# Nanobody side chains against a plant alpha-amylase

The target is alpha-amylase type B isozyme from flowering plants (Mesangiospermae), possibly a single domain of it.

Target sequence: MWPFPSDRVMQGYAYILTHPGTPCIFYDHFFDWGLKEEIDRLVSIRTRQGIHSESKLQIIEADADLYLAEIDSKVIVKLGPRYDVGHLIPGGFKVVAHGKDYAVWEKI

Starting nanobody, numbered sequentially rather than by an antibody scheme: QVQLQESGGGLVQAGGSLRLSCAASGSISGIALATWYRQAPGKQREWVATMLASGFTIYASSVEGRFTLSRDNAKNTVYLQMNSLKPEDTAVYYCNLISGKTQYWGQGTQVTVSS

Predicted structure:
């Protein structure tokens, strides 16, 4: 089941492409919904950083309006509408992708 | 201390249905993420489905259209409705809830799908 509006689907891709597991990209999201560039960027980050099924997850903060986690000490993902999260990001990370209610950092 | 209890597993014939529950004991301010994993004997643990705090759900391609993830925030309980079960769905199913800075894991519940 993937019936959610297009403006929330990128949170799903930011989750699945940064987290352990086997991600799935749906044809419609990639070609028909104008999301190709954002999805490609996330795929590049996953590939570049070697995130895989046994990658380790560390929660920085998790609440109803923010999920912030570090994967393998290489990638940080933010999901949710809370703004101003910069003070929660450890030093040595730079933002490399963002969009509505998501952002991804990678270790410099 | 919050603890998780999975339930609802068991033996079912192919094509059947099961509903797994994952209940948190104690008070928890809100579930940011709820995830089910499964592990068959001799295999690596496999991601099954995740629900974000917004209610947006994401499923592994192997279960898409057959499994439905839901939750009851008042009871701090997450459900996995599993329909059209196949023998390849046989595994121990684990629940993972994330709230605050903590991941909570259950002990697992066995699902066995016979042909």
């Amino acid at each position: 089941m993937w019936p959610f509006p297009s403006d929330r689907v990128m949170q799903g891709y930011a989750y699945i492409l940064t987290h352990p597991g086997t991600p799935c990209i749906f044809y419609d999201h990639f070609f028909d919904w104008g999301l190709k560039e954002e999805i490609d960027r996330l795929v590049s980050i996953r590939t570049r950083q070697g995130i895989h099924s046994e990658s380790k997850l560390q929660i920085i903060e998790a609440d109803a309006d923010l999920y912030l986690a570090e994967i393998d000490s290489k990638v940080i993902v933010k999901l949710g509408p809370r703004y101003d999260v910069g003070h929660l990001i450890p030093g040595g990370f730079k933002v490399v992708a963002h969009g509505k209610d998501y952002a991804v950092w990678e270790k410099i | 201390q919050v603890q998780l209890q999975e339930s609802g597993g068991g033996l079912v014939q192919a094509g059947g249905s099961l509903r797994l529950s994952c209940a948190a004991s104690g008070s928890i301010s809100g579930i940011a993420l709820a995830t089910w994993y499964r592990q068959a004997p001799g295999k690596q643990r496999e991601w099954v489905a995740t629900m974000l705090a917004s209610g947006f759900t994401i499923y592994a391609s192997s279960v898409e259209g057959r499994f439905t993830l839901s939750r009851d925030n008042a009871k701090n309980t997450v459900y996995l409705q599993m329909n059209s079960l196949k023998p390849e769905d046989t595994a121990v199913y684990y629940c993972n809830l994330i709230s605050g800075k903590t991941q909570y894991w259950g002990q697992g519940t066995q699902v066995t799908v016979s042909s």

All structures and outcomes here are computed predictions, and none comes from an experiment.

## The binder's three CDR loops

What does L33D, an acid in CDR1, do for the starting design? That design has no reliable pose, so none of its residues, L33 included, has known contacts.

Result: The swap is expected to hurt. The pose stays uncertain, and no contact explains the loss.

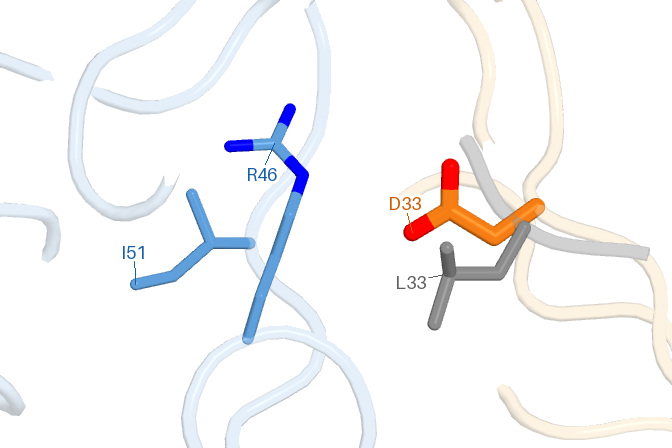
L33D near target R46 and I51, with the old binder overlaid on the new pose (old side chain gray, new orange, target residues blue). These views use one predicted model apiece and draw its polar contacts as dashes; the text counts only contacts that most of the models share.

What about I58S/G100Y, a small polar residue in CDR2 and an aromatic ring in CDR3?

Result: The modelled interface deteriorates. With no settled pose, neither swap can be singled out.

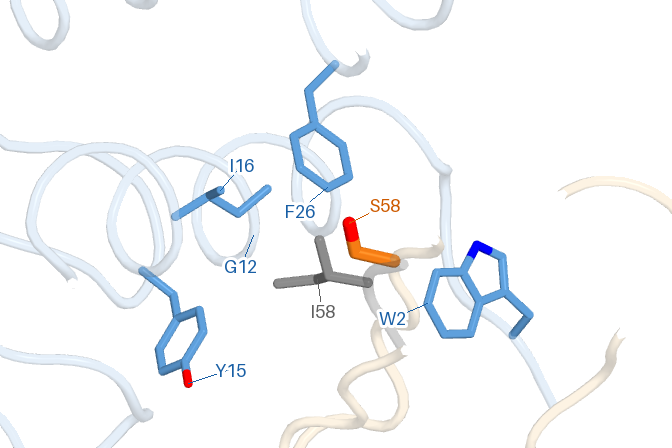
I58S with target W2, G12, Y15, I16 and F26.

How does G100M, a flexible hydrophobic side chain replacing that CDR3 glycine, fare alone?

Result: It is expected to hurt, and the binder remains unplaced. Glycine's backbone freedom may matter here.

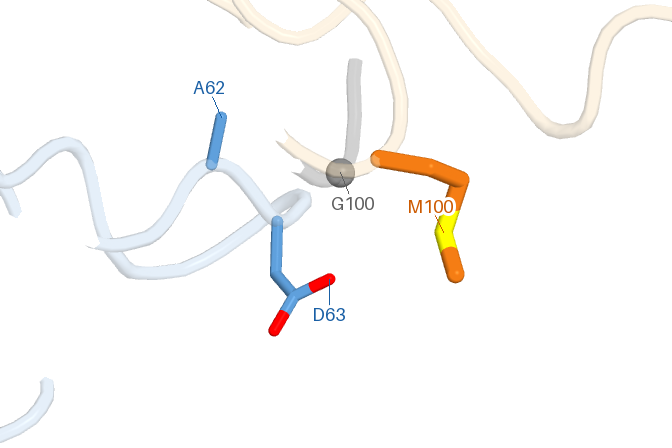
G100M with target A62 and D63.

Does L33Y/T57L, which adds bulk to both CDR1 and CDR2, change the picture?

Result: The modelled interface deteriorates, without any dependable contacts to show why.

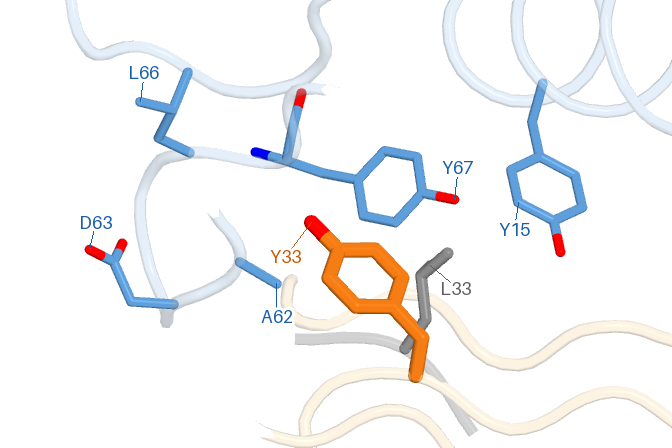
L33Y with target Y15, A62, D63, L66 and Y67.

What happens when L52F/T57G adds a ring to CDR2 and removes a side chain farther along?

Result: The prediction hardly moves, and the pose is still unresolved.

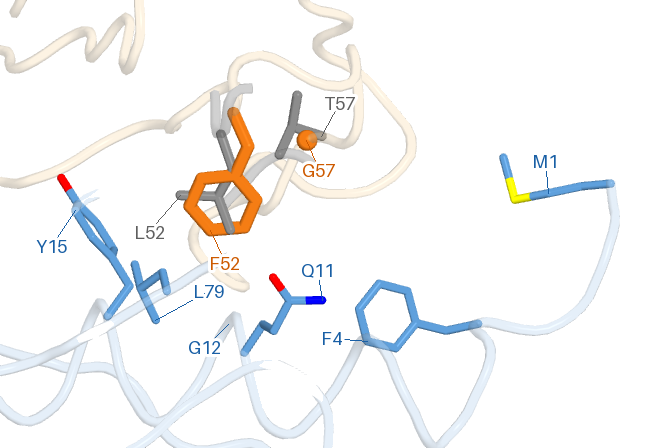
L52F/T57G with target M1, F4, Q11, G12, Y15 and L79.

Suppose Y59F/G100P removes a CDR2 hydroxyl and stiffens CDR3. What follows?

Result: The pair is expected to hurt, and no clear pose emerges. All three designs replacing G100 fare worse, though only methionine is tested alone.

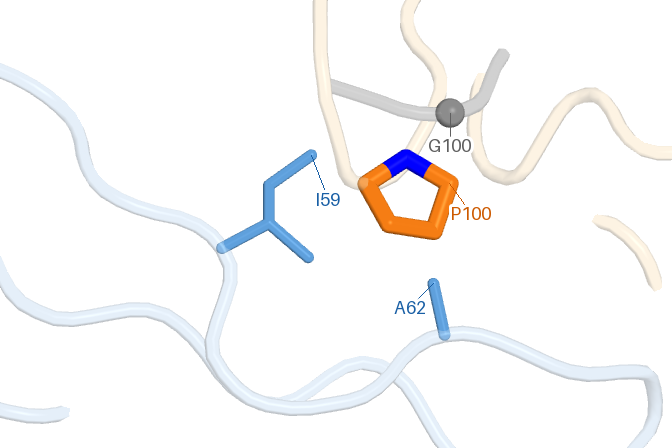
G100P near target I59 and A62, with the old binder overlaid on the new pose.

And L52W/I58V, which enlarges one hydrophobic CDR2 residue and shortens another?

Result: The modelled interface deteriorates, with no trustworthy pose to interpret. The starting nanobody remains the best design so far.

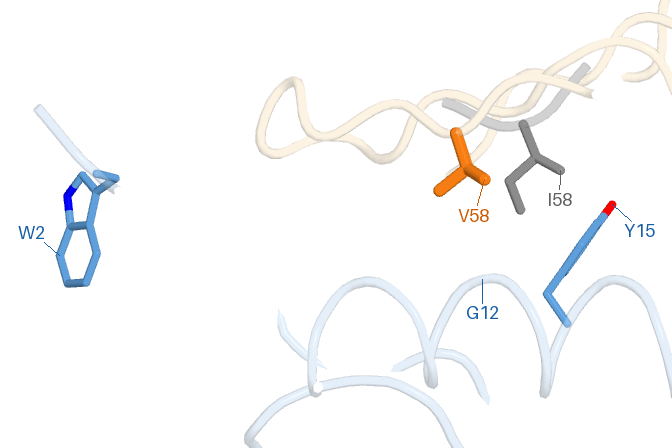
I58V with target W2, G12 and Y15.

## The tip of CDR2

What comes of A53S/S54W, a hydroxyl and a large indole ring at neighbouring positions with no established contacts?

Result: The modelled interface improves, a definite pose appears, and both swaps are carried forward. Binder S53 rests on target A64 and hydrogen-bonds to the backbone of D63 and A64. Binder W54 hydrogen-bonds to the target's helical Q11 and lies against D65, L66, Y67, L79, G80 and P81. Tryptophan offers a broad nonpolar face and a hydrogen-bond donor together, so it plausibly anchors the loop, though neither swap is tested alone.

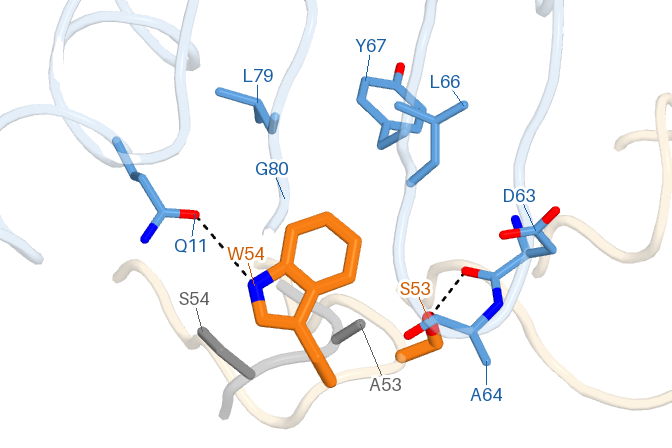
A53S/S54W with target Q11, D63, A64, L66, Y67, L79 and G80.

How does S53D fare, given that the binder's serine touches target A64 and bonds to the backbone there and at D63?

Result: The modelled interface is essentially unchanged, and serine stays. Aspartate keeps the A64 contact but loses the hydrogen bonds, which suggests they contribute little.

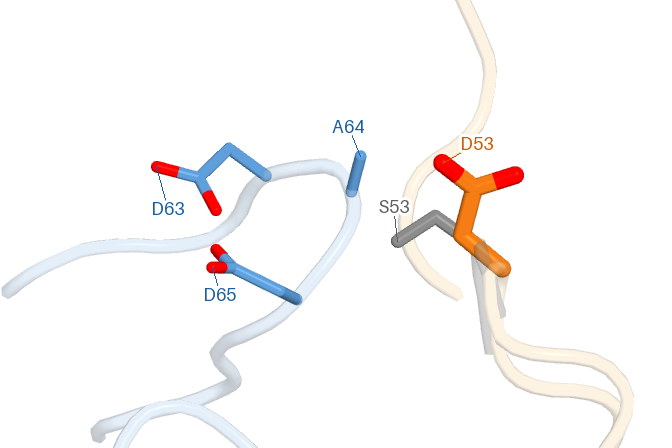
S53D with target D63, A64 and D65.

## CDR1 and CDR3 at the target's strands

Binder L33 leans on target Y67, and binder I98 on target I59. What does L33I/I98F do?

Result: The modelled interface deteriorates sharply, and the pose is no longer reliable. Branching near the backbone at 33 or a rigid ring at 98 might disrupt the fit, but the two effects cannot be separated.

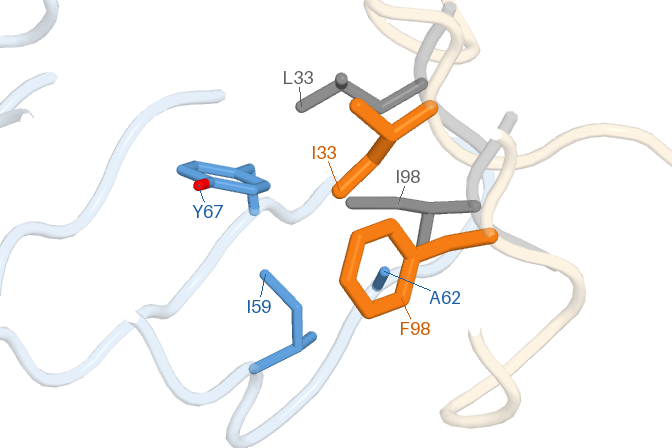
L33I/I98F with target I59, A62 and Y67.

What if I98V alone trims one carbon from the side chain touching target I59?

Result: The swap is expected neither to help nor to hurt. Valine still reaches I59, so the extra carbon seems dispensable.

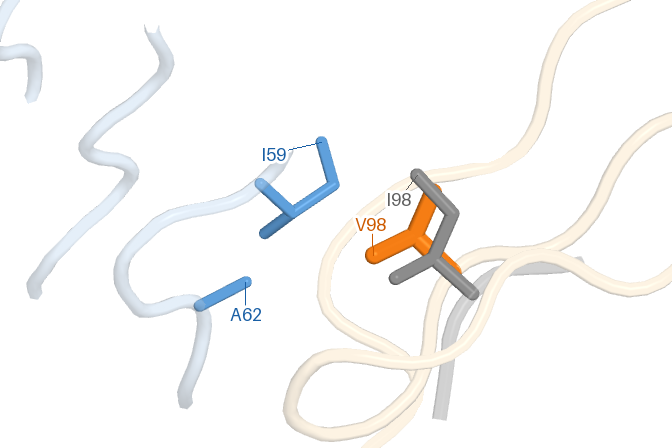
I98V with target I59 and A62.

Does I98L, which moves the branch point of that same side chain against target I59, make a difference?

Result: The prediction is again about level, and I98 stays. Leucine touches target A62 and Y67 as well as I59, yet gains nothing overall. This position appears to accept several aliphatic shapes.

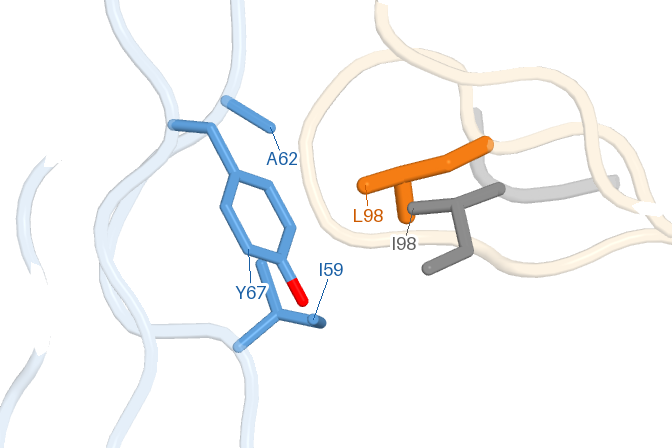
I98L with target I59, A62 and Y67.

## CDR2 along the target's helix

Binder L52 sits against target Y67 and L79. What does L52Y bring?

Result: The modelled interface holds roughly steady, so leucine remains. Tyrosine keeps L79, gives up Y67 and hydrogen-bonds to the backbone of target Q11. Binder A32, Y37 and Q44 gain contacts, while binder T50 loses target Y15 and binder F56 loses target G12. The gains and losses may simply cancel.

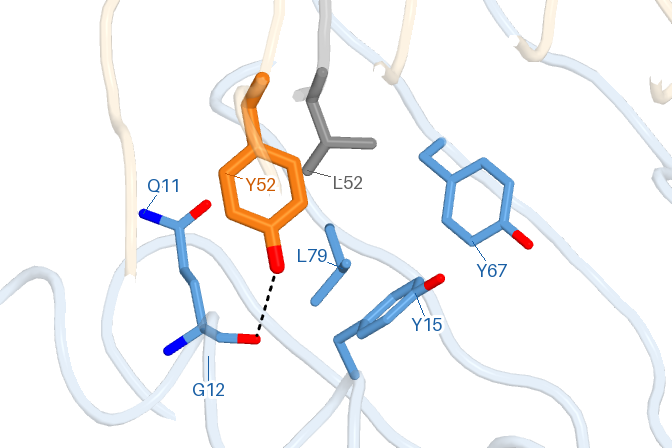
L52Y with target Q11, G12, Y15, Y67 and L79.

What happens when W54T/F56E replaces two rings with a small polar residue and an acid? Binder W54 spans target Q11, D65 to Y67 and L79 to P81, while binder F56 touches target R8, Q11 and G12.

Result: The pair is expected to hurt badly, and the pose becomes uncertain. Losing so much aromatic surface is the likely cause, and any attraction between glutamate and target R8 apparently cannot compensate.

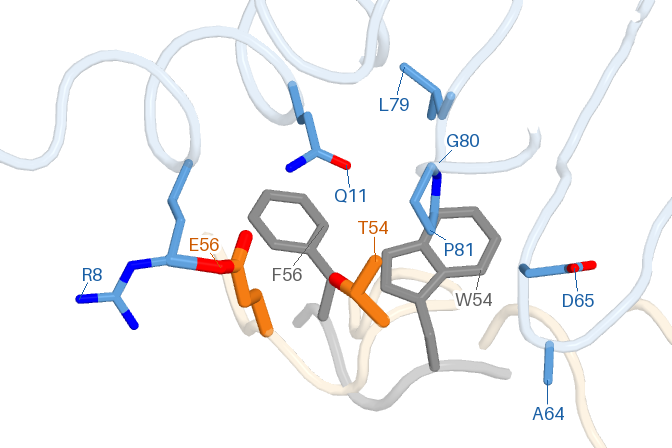
W54T/F56E with target R8, Q11, A64, D65, L79, G80 and P81.

What about S53D/F56W? It removes the serine bonded to the backbone of target D63 and A64, and enlarges the ring beside target R8, Q11 and G12.

Result: The modelled interface deteriorates and loses its defined pose. Since S53D alone changes little, suspicion falls on an oversized ring at 56, or on the combination.

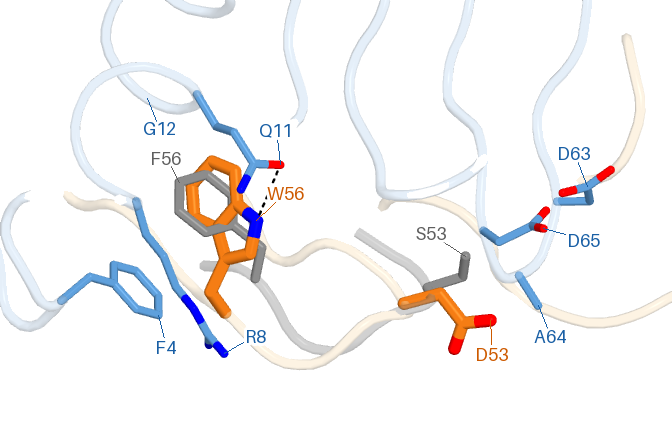
S53D/F56W with target F4, R8, Q11, G12, D63, A64 and D65.

Binder I58 contacts G12 and Y15 in the target's helix. How does I58Y fare?

Result: The modelled interface improves greatly, making this the best design so far. Tyrosine lies against target W2, F4, Q11 and G12 and hydrogen-bonds to the backbone of R8. Its length probably lets it bridge the helix and the N-terminal loop, with the hydroxyl securing the ring. Elsewhere, binder G100 gains a backbone hydrogen bond with target A62, and binder A32 and Y37 engage target D63 and Y15, respectively. Binder L52 and F56 give up some packing.

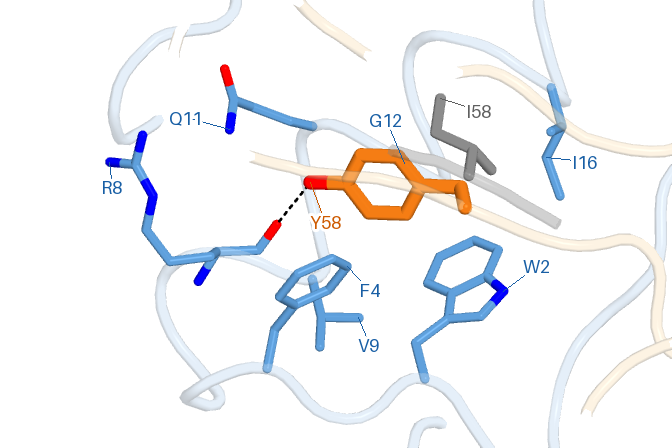
I58Y with target W2, F4, R8, V9, Q11, G12 and I16.

What does L52F/S53A do in this setting? Binder L52 now touches target Q11, and binder S53 rests on target A64 and bonds to its backbone.

Result: The pair is expected to help, and both swaps are kept. Binder F52 reaches target Q11, Y15 and L79, while the restored A53 touches A64 without a hydrogen bond. Binder F56 and Y58 pick up target P5 but release F4 and W2, respectively, and binder Y37 loses its bond to target Y15.

The ring may fill the space between helix and strand better than leucine, although neither swap is isolated. L52F shows no benefit when paired with T57G in the starting design, so its value may depend on its neighbours.

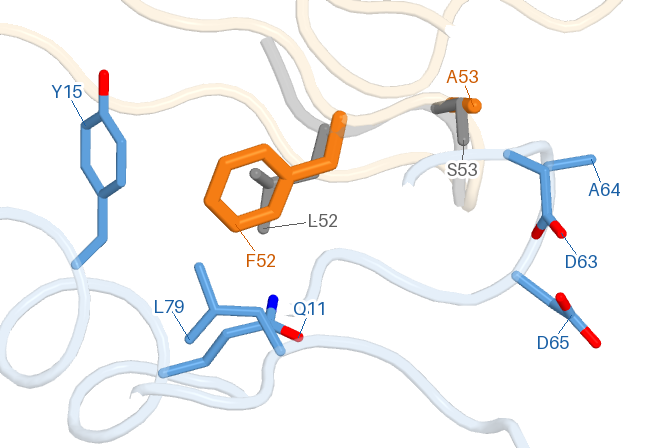
L52F/S53A with target Q11, Y15, D63, A64, D65 and L79.

## The whole interface

The best design overall carries L52F/S54W/I58Y. It is predicted to be far better than the start, with moderate confidence in the modelled interface.

Final sequence: QVQLQESGGGLVQAGGSLRLSCAASGSISGIALATWYRQAPGKQREWVATMFAWGFTYYASSVEGRFTLSRDNAKNTVYLQMNSLKPEDTAVYYCNLISGKTQYWGQGTQVTVSS

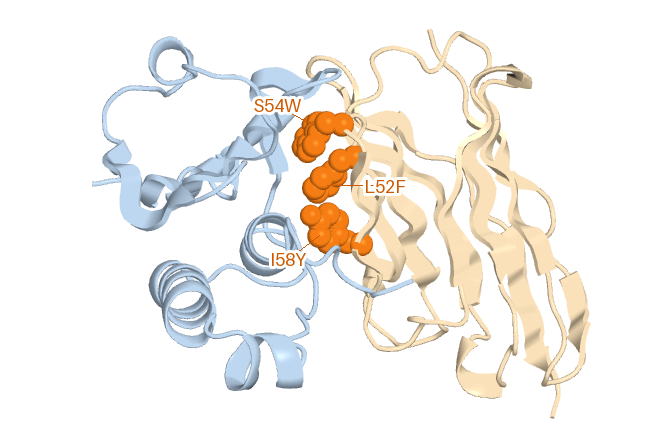
The final complex, with the target pale blue, the binder pale orange and the side chains that differ from the start as orange spheres.

What does this target want from a binder? The predictions favor an aromatic CDR2. Tryptophan at 54 covers the target surface around Y67 and L79 while bonding to Q11. Tyrosine at 58, the clearest single gain, meets the target's N-terminal loop and helix. Phenylalanine suits 52, against target Y15 and L79, and 56, against target P5 and R8. Position 53 can stay small and seems to need no hydrogen bond.

Around this core, the models favor keeping binder L33 against target Y15 and Y67, an aliphatic residue at 98 against target I59, and glycine at 100 beside target A62. Binder W47 and T50 also meet target Y15, but are never varied.

The predictions argue against replacing the rings at 54 and 56 with polar residues, and against the pairs L33I/I98F and S53D/F56W. Extra contacts alone, as with I98L and L52Y, do not guarantee a better modelled interface.